# Editing an antibody Fv against a bacterial DUF2188 domain-containing protein

The target, a bacterial DUF2188 domain-containing protein: MTNSYAPEVQCDHSGKWYGNALRFASESEAQKNVRDLASRWTLVHNTRVVPSEDPPNYRWDDTLGLVRITGGDDKHVAPDHTATL

The starting Fv, with VH and VL each numbered sequentially: VH: DVQLQESGPSLVKPSQTLSLTCSVTGDSIINNPSSWIRKFPGNRLEYMGYVFSPESIGYNPSLKSRISITRDTSKNQYYLDLNSVTTEDTATYYCANGNLSYWGQGTLVTVSA VL: DIVLTQSPATLSVTPGNSVSLSCRASQSVSNWLHWYQQKSHESPRLLIKYASTLESGIPSRFSGSGSGTDFTLSINSVETEDFGMYFCQQSDDSPVTFGGGTKLEIK

Predicted complex (target, then binder):
């Protein structure tokens, strides 16, 4: 069941795709976000948008950019205090 | 208008952990990858690593056993921890955005007994 | 690691003349090569990204060229504010690396 669309990037030649906590209601918004991210991050070699069962939490405004949806749930926004490579 | 600023100690003793904070204003770090770079005496630059999300953190292999980069998106801050420092870690430390177009002012950290 | 070798180490120039700075990579980085200026007591400043794309706000006297392993930063009619250090940086493969720099100084 698709409830949102998530941006993903490849940041090296490993072939691995990396995501974040952003979930957009439409594929078009997620594409705009990930293209903007690629324009601001020189490690991005490839981008894609994948479907997600998570509810949307952000929208993309053509003027304001990333805008949090009122009452949006950031289920993937846990404290960023641990990570493994 | 994006601004980054490093903060933390300027003097660290050998074998201790160097801990720095980057405070970001003018944009959210949730939408932007965050980088640490250092400049040694003699003008050599070293990219230390980045954080994009909890699942996407990349470290320079030369530092991998000693480095940790974390963030707190609610404070719009990200952090560098470098363990077991030696005098060879004396450098000016910078935080920067993903394409390295916005840099902090840099903070000199001296490692000395 | 991809090694970036910059030459010359020091370049002396009279303002008004043009210069070219070289960066050579130990393996192809395609166009994933970027140029920075750093003046004394300042943070690095992005000049050129992706080999040839001028960053917003950078004077048009700066230009970049090359691909693969051989890259050039050109400064047409050097001005006094251009003196300082210049670094190349690649983002094609991990880890990100910088060149050793070229010092541009007044002749």
């Amino acid at each position: 069941m698709t409830n949102s669309y998530a941006p993903e990037v490849q940041c090296d030649h490993s072939g691995k795709w990396y995501g974040n906590a952003l979930r957009f209601a439409s594929e078009s918004e997620a594409q705009k976000n990930v293209r903007d991210l690629a324009s601001r991050w020189t490690l991005v070699h490839n981008t894609r948008v994948v479907p997600s069962e998570d509810p949307p939490n952000y929208r993309w405004d053509d003027t304001l950019g990333l805008v949090r949806i009122t009452g949006g749930d950031d289920k993937h926004v846990a404290p960023d205090h641990t990570a493994t490579l | 208008d994006v601004q980054l600023q490093e903060s933390g100690p300027s003097l660290v003793k050998p074998s201790q952990t160097l801990s720095l904070t980057c405070s970001v204003t003018g944009d959210s770090i949730i939408n932007n990858p965050s980088s640490w770079i250092r400049k040694f005496p003699g003008n050599r630059l070293e990219y230390m690593g980045y954080v994009f999300s909890p699942e996407s953190i990349g470290y320079n292999p030369s530092l991998k056993s000693r480095i940790s980069i974390t963030r707190d998106t609610s404070k719009n801050q990200y952090y560098l921890d470098l363990n077991s420092v030696t005098t060879e870690d004396t450098a000016t430390y910078y935080c920067a955005n993903g394409n390295l177009s916005y840099w902090g002012q840099g903070t000199l950290v001296t490692v000395s007994a | 690691d991809i090694v970036l070798t910059q030459s010359p180490a020091t370049l002396s120039v009279t303002p008004g003349n043009s210069v070219s700075l070289s960066c050579r990579a130990s393996q192809s980085v395609s166009n994933w090569l970027h140029w920075y200026q750093q003046k004394s007591h300042e943070s690095p400043r992005l000049l050129i990204k992706y080999a040839s794309t001028l960053e917003s706000g950078i004077p048009s006297r700066f230009s970049g060229s090359g691909s693969g392993t051989d890259f050039t930063l050109s400064i047409n009619s050097v001005e006094t504010e251009d003196f300082g250090m210049y670094f190349c940086q690649q983002s094609d493969d991990s880890p990100v690396t910088f060149g050793g720099g070229t010092k541009l100084e007044i002749k």

All structures and binding outcomes here are computed predictions, and none comes from an experiment.

1. Does editing VH asparagine 32 to lysine and VH serine 53 to asparagine reduce affinity for the target? Result: yes, predicted affinity falls sharply. In the starting design, our first incumbent, VH Asn32 hydrogen-bonds to target Arg40, while VH Ser53 bonds to the backbone of target Gly19 and rests against Asn20. The candidate has no reliable pose to compare. Lysine may repel the arginine, or asparagine may crowd the target backbone. Both edits are dropped.

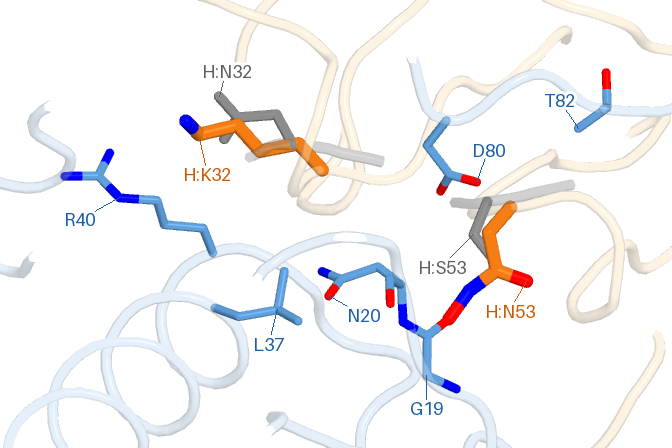
VH asparagine 32 to lysine and serine 53 to asparagine near target Gly19, Asn20 and Arg40, with old side chains gray, new ones orange and target residues blue. Each close-up shows one of several predicted models, with close polar atoms joined by dashes; only those that persist from model to model count as bonds in the text.

2. Is there any binding benefit from VH proline 54 to isoleucine with VH asparagine 99 to alanine? Result: no predicted benefit, and no harm. Isoleucine leans on target Asp80, which proline only grazes. Alanine gives up contact with target Thr42 but keeps the backbone-to-backbone hydrogen bond with Arg40, which needs no particular side chain. The incumbent stays.

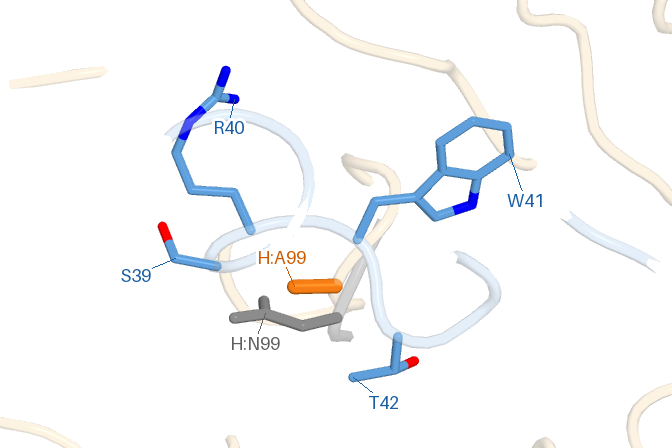
VH asparagine 99 to alanine beside target Arg40, Trp41 and Thr42.

3. What is the binding consequence of VH serine 53 to arginine with VL serine 91 to proline? Result: greatly reduced predicted binding. The incumbent's serines hydrogen-bond to the target backbone, VH Ser53 at Gly19 and VL Ser91 at Thr42, and the candidate finds no dependable pose. Arginine may be too large for its site, and proline could distort CDR-L3. Neither is kept.

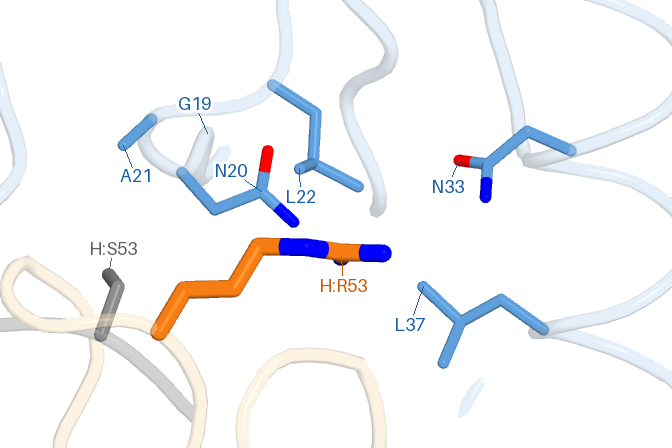
VH serine 53 to arginine, laid onto the incumbent's pose near target Gly19, Asn20 and Leu37.

4. If VH asparagine 31 to aspartate and VH glycine 98 to methionine were the only differences from the incumbent, would binding remain the same? Result: yes, roughly, in the prediction. Aspartate loses the hydrogen bonds to target Asn33 and Arg40 and sits near the like charge of Asp36, though it adds contact with Leu22. Methionine settles against target Trp41, which glycine hardly reaches. Gains and losses may cancel, and the incumbent stands.

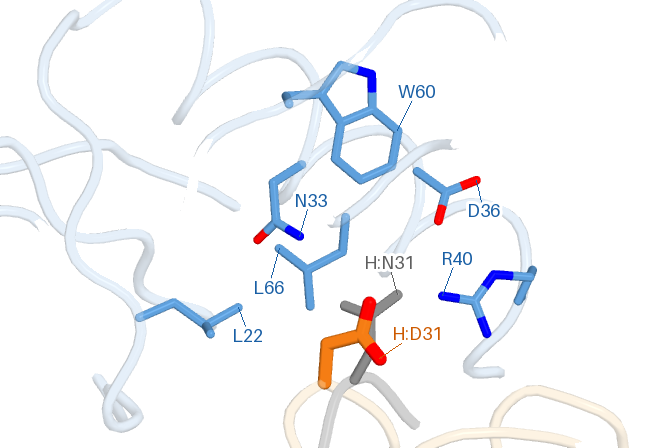
VH asparagine 31 to aspartate among target Leu22, Asn33, Asp36 and Arg40.

5. Does editing VH tyrosine 50 to phenylalanine and VL serine 94 to threonine reduce affinity? Result: no, it raises predicted affinity. Phenylalanine keeps tyrosine's contacts with target Trp41 and Leu43 and adds Cys11 and Tyr18, a largely nonpolar patch that plausibly suits a ring without a hydroxyl. Threonine hydrogen-bonds to target Asp12, where serine has no steady partner. The pose also shifts, loosening the VH framework's hold on target Asp80 and His81, so credit cannot be divided. Both edits enter the new incumbent.

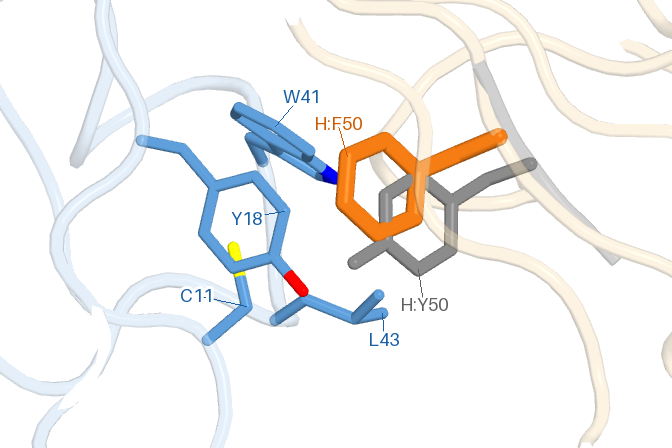
VH tyrosine 50 to phenylalanine among target Cys11, Tyr18, Trp41 and Leu43.

6. Is there any benefit from VH glycine 98 to glutamine with VL valine 96 to leucine? Result: none, as the pair is a predicted liability. Glutamine adds contact with target Arg40 and Trp41, and leucine touches target Leu43 just as valine does. However, VH Phe50 loses target Cys11, and VH Asn99 loses Thr42. The added bulk may unsettle neighbouring residues, although the contacts give no clear explanation. Both edits are discarded.

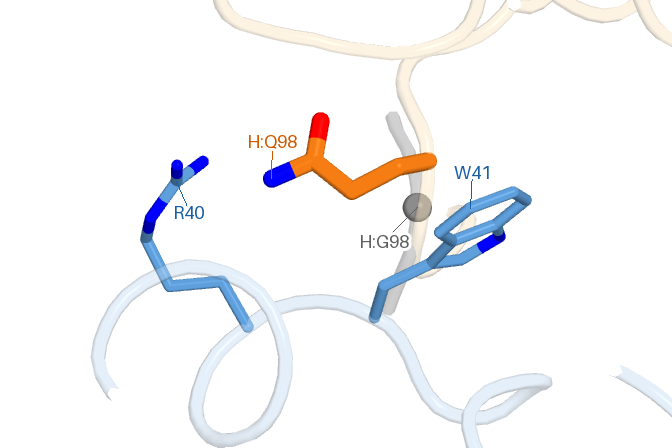
VH glycine 98 to glutamine next to target Arg40 and Trp41.

7. How does binding respond to VL serine 91 to phenylalanine with VL threonine 94 to tyrosine? Result: predicted binding is much reduced. Phenylalanine still meets target Leu43, but position 91 loses its hydrogen bonds to Thr42 and His45. Tyrosine lies against target Asp12 without threonine's hydrogen bond, and VL Asp92 also loses its backbone bond to target His45. The rings may be too bulky for CDR-L3 to seat properly. The incumbent holds.

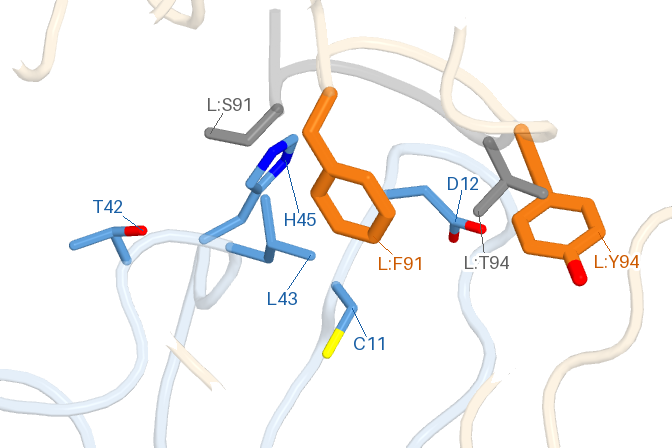
VL serine 91 to phenylalanine and threonine 94 to tyrosine near target Asp12, Thr42, Leu43 and His45.

8. With only VH phenylalanine 52 to valine and VL threonine 94 to arginine, would binding stay the same? Result: no, it is expected to decrease. Phenylalanine spans target Tyr18, Gly19, Asn20, Leu37 and Trp41, whereas valine reaches only Trp41. Arginine replaces threonine's hydrogen bond to target Asp12 with a salt bridge and also bonds to Tyr18 and the Thr84 backbone. The lost aromatic packing probably outweighs these polar gains, though neither edit is tested alone. Neither carries forward.

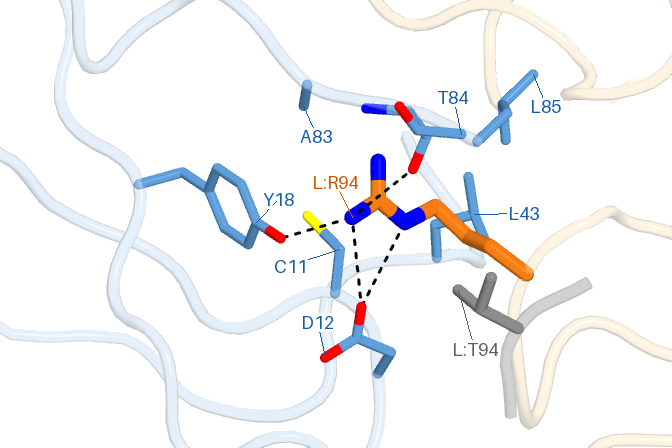
VL threonine 94 to arginine with target Asp12, Tyr18, Thr84 and Leu85.

9. Does editing VH serine 53 to glycine reduce affinity? Result: no, modelled affinity rises. Serine's hydrogen bond to the target Gly19 backbone disappears, and glycine only brushes Gly19, Asn20 and Asp80. Elsewhere, VH Thr70 regains target His81 while other contacts lapse, so added contact hardly explains the gain. Glycine may relieve crowding or let CDR-H2 bend more comfortably, which would fit the poor showing of candidates with asparagine or arginine here. Glycine joins the incumbent.

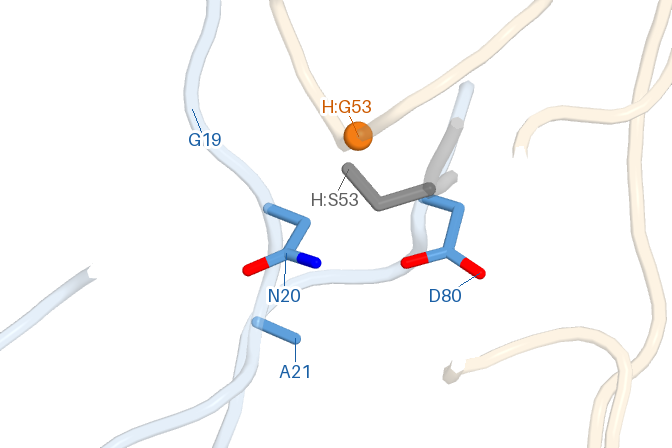
VH serine 53 to glycine beside target Gly19, Asn20 and Asp80.

10. Does binding benefit from VH asparagine 31 to leucine? Result: the prediction shows neither benefit nor harm. Leucine keeps the contact with target Leu66 but loses the hydrogen bonds to Asn33 and Arg40, and VH Asn99 loses its backbone bond to target Arg40. Together with the aspartate candidate, this suggests that the hydrogen bonds at position 31 are dispensable. The incumbent keeps asparagine.

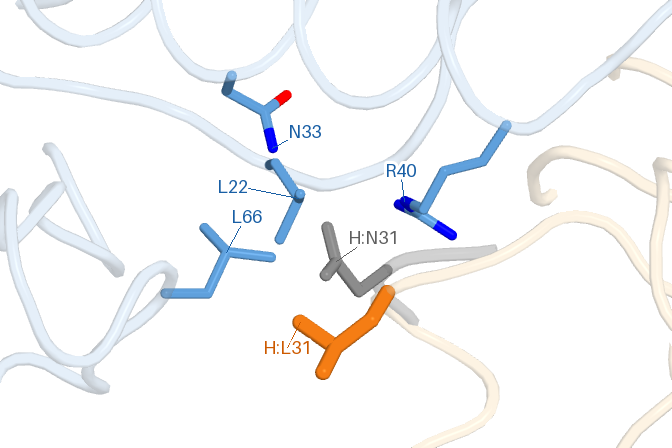
VH asparagine 31 to leucine near target Asn33, Arg40 and Leu66.

11. What do VH asparagine 32 to tyrosine and VL aspartate 93 to asparagine mean for binding? Result: reduced predicted binding. Tyrosine gives up the hydrogen bond to target Arg40 and merely skims Leu37. The VL edit looks harmless, removing a like charge near target Asp12 while keeping contact with His13. Suspicion therefore falls on position 32, also changed in the first candidate, but the pairing leaves this unproven. Both edits are set aside.

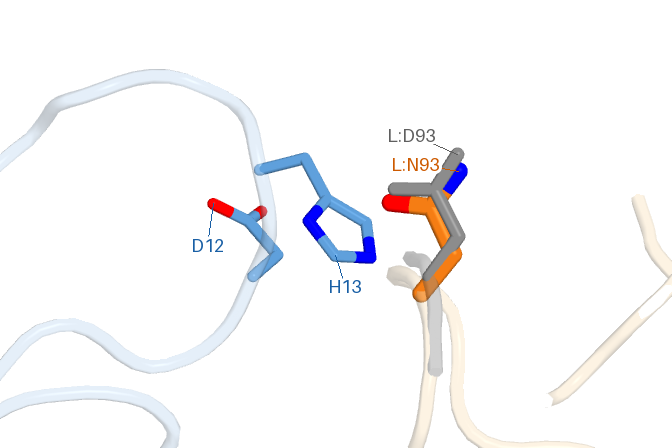
VL aspartate 93 to asparagine beside target Asp12 and His13.

12. If the candidate differed only by VH glycine 58 to alanine and VL serine 91 to isoleucine, would binding be unchanged? Result: no, it is predicted to increase. Alanine's methyl group meets target Tyr18, where glycine has no lasting contact. Isoleucine retains serine's contact with target Leu43 and its backbone bond to His45. It cannot hydrogen-bond to the target Thr42 backbone as serine does, but VL His34 now does so, and VH Tyr47 gains contact with target Leu43. Better nonpolar packing from either edit could explain the gain. Both pass into the incumbent.

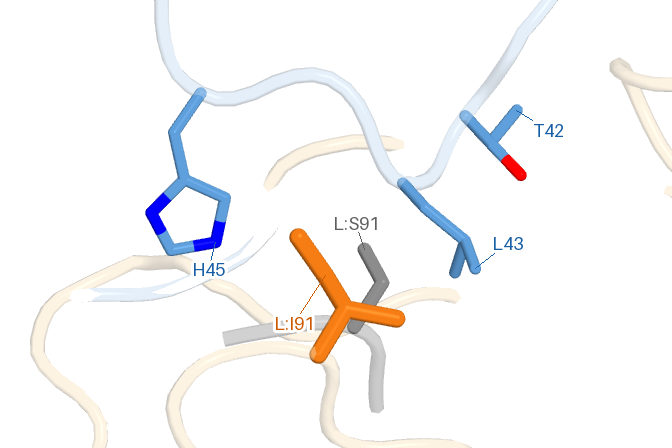
VL serine 91 to isoleucine with target Thr42, Leu43 and His45.

13. Does editing VH isoleucine 57 to methionine lower affinity? Result: no, predicted affinity stays about level. Isoleucine only grazes target Tyr18 and His81, and methionine is similarly distant from Lys16 and Tyr18. This position seems to lie at the rim of the interface, where either hydrophobic side chain serves. The incumbent is unchanged.

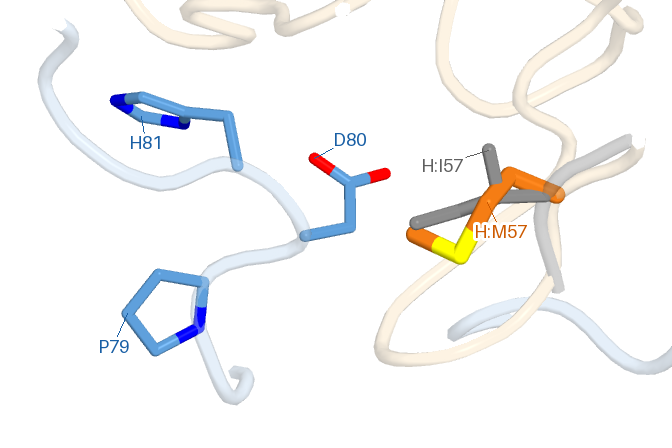
VH isoleucine 57 to methionine near target Pro79, Asp80 and His81.

14. Is anything gained from VH glycine 53 to tyrosine with VL isoleucine 91 to leucine? Result: nothing, as the pair is a severe predicted liability. In the incumbent, glycine just brushes target Gly19 and Asn20, and isoleucine sits against target Leu43. The candidate yields no trustworthy pose. Every candidate with a residue larger than serine at VH 53 has fared this way, which points to crowding, although leucine's different branching could contribute. Both edits are dropped.

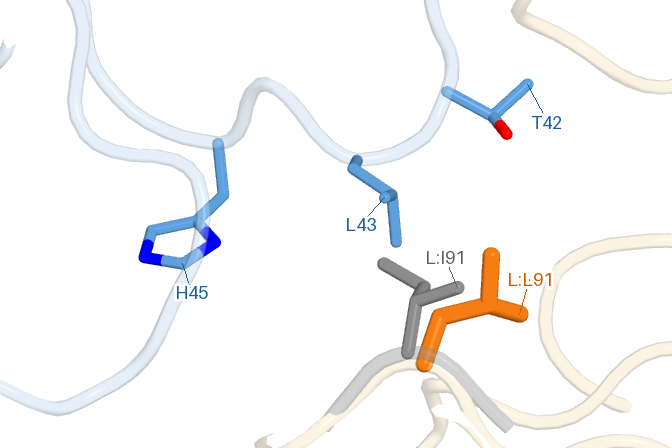
VL isoleucine 91 to leucine near target Thr42, Leu43 and His45.

15. What happens to binding with VH phenylalanine 50 to serine and VH serine 56 to tyrosine? Result: computed binding drops steeply. Serine at 50 abandons phenylalanine's contacts with target Cys11, Tyr18, Trp41 and Leu43. Tyrosine at 56 covers that patch except for Leu43, but forfeits the hydrogen bond to the target Gly19 backbone. VH Tyr47 also loses target Leu43, and VH Ala58 loses Tyr18. A ring supplied from position 56 apparently cannot replace one at 50. The incumbent stays.

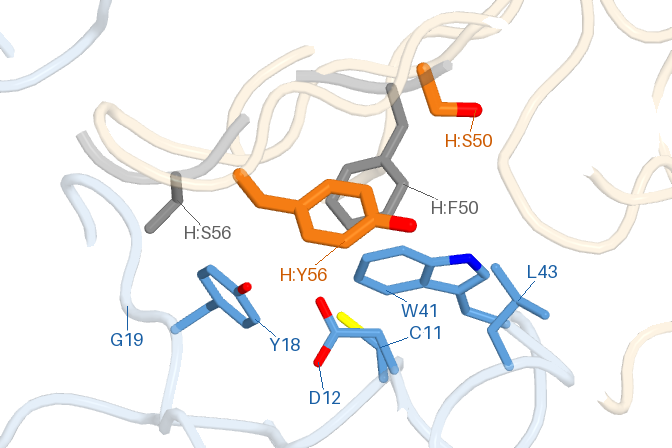
VH phenylalanine 50 to serine and serine 56 to tyrosine among target Cys11, Tyr18, Trp41 and Leu43.

The best design is candidate 12, which carries VH Phe50, Gly53 and Ala58 with VL Ile91 and Thr94. It has a confidently modelled interface and is predicted to bind far better than the starting design.

Its sequence: VH: DVQLQESGPSLVKPSQTLSLTCSVTGDSIINNPSSWIRKFPGNRLEYMGFVFGPESIAYNPSLKSRISITRDTSKNQYYLDLNSVTTEDTATYYCANGNLSYWGQGTLVTVSA VL: DIVLTQSPATLSVTPGNSVSLSCRASQSVSNWLHWYQQKSHESPRLLIKYASTLESGIPSRFSGSGSGTDFTLSINSVETEDFGMYFCQQIDDTPVTFGGGTKLEIK

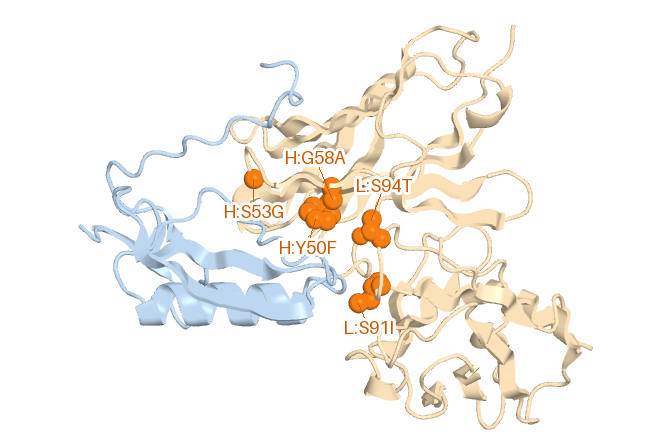
The final complex, with the target pale blue, the binder pale orange and side chains that differ from the start as orange spheres.

What does this target want from a binder? The predictions favor aromatic rings at VH 50 and 52, where phenylalanines together cover target Cys11, Tyr18, Leu37, Trp41 and Leu43. Nonpolar support comes from VH Ala58 against target Tyr18, VL Ile91 against target Leu43, and VH Ile30 around target Leu22. At VH 53 they favor glycine, the only improvement traced to a single edit.

Around that core, they favor modestly sized hydrogen-bonding residues: VH Asn32 for target Arg40, VH Ser56 for the target Gly19 backbone, VL His34 for the target Thr42 backbone, VL Asp92 for target His13 and VL Thr94 for target Asp12. VH 31, 54, 57 and 99 appear more forgiving.

With the caution that these edits all came in pairs, the predictions argue against enlarging VH 53, shrinking VH 50 or 52, replacing VH Asn32, or putting aromatic rings at VL 91 and 94.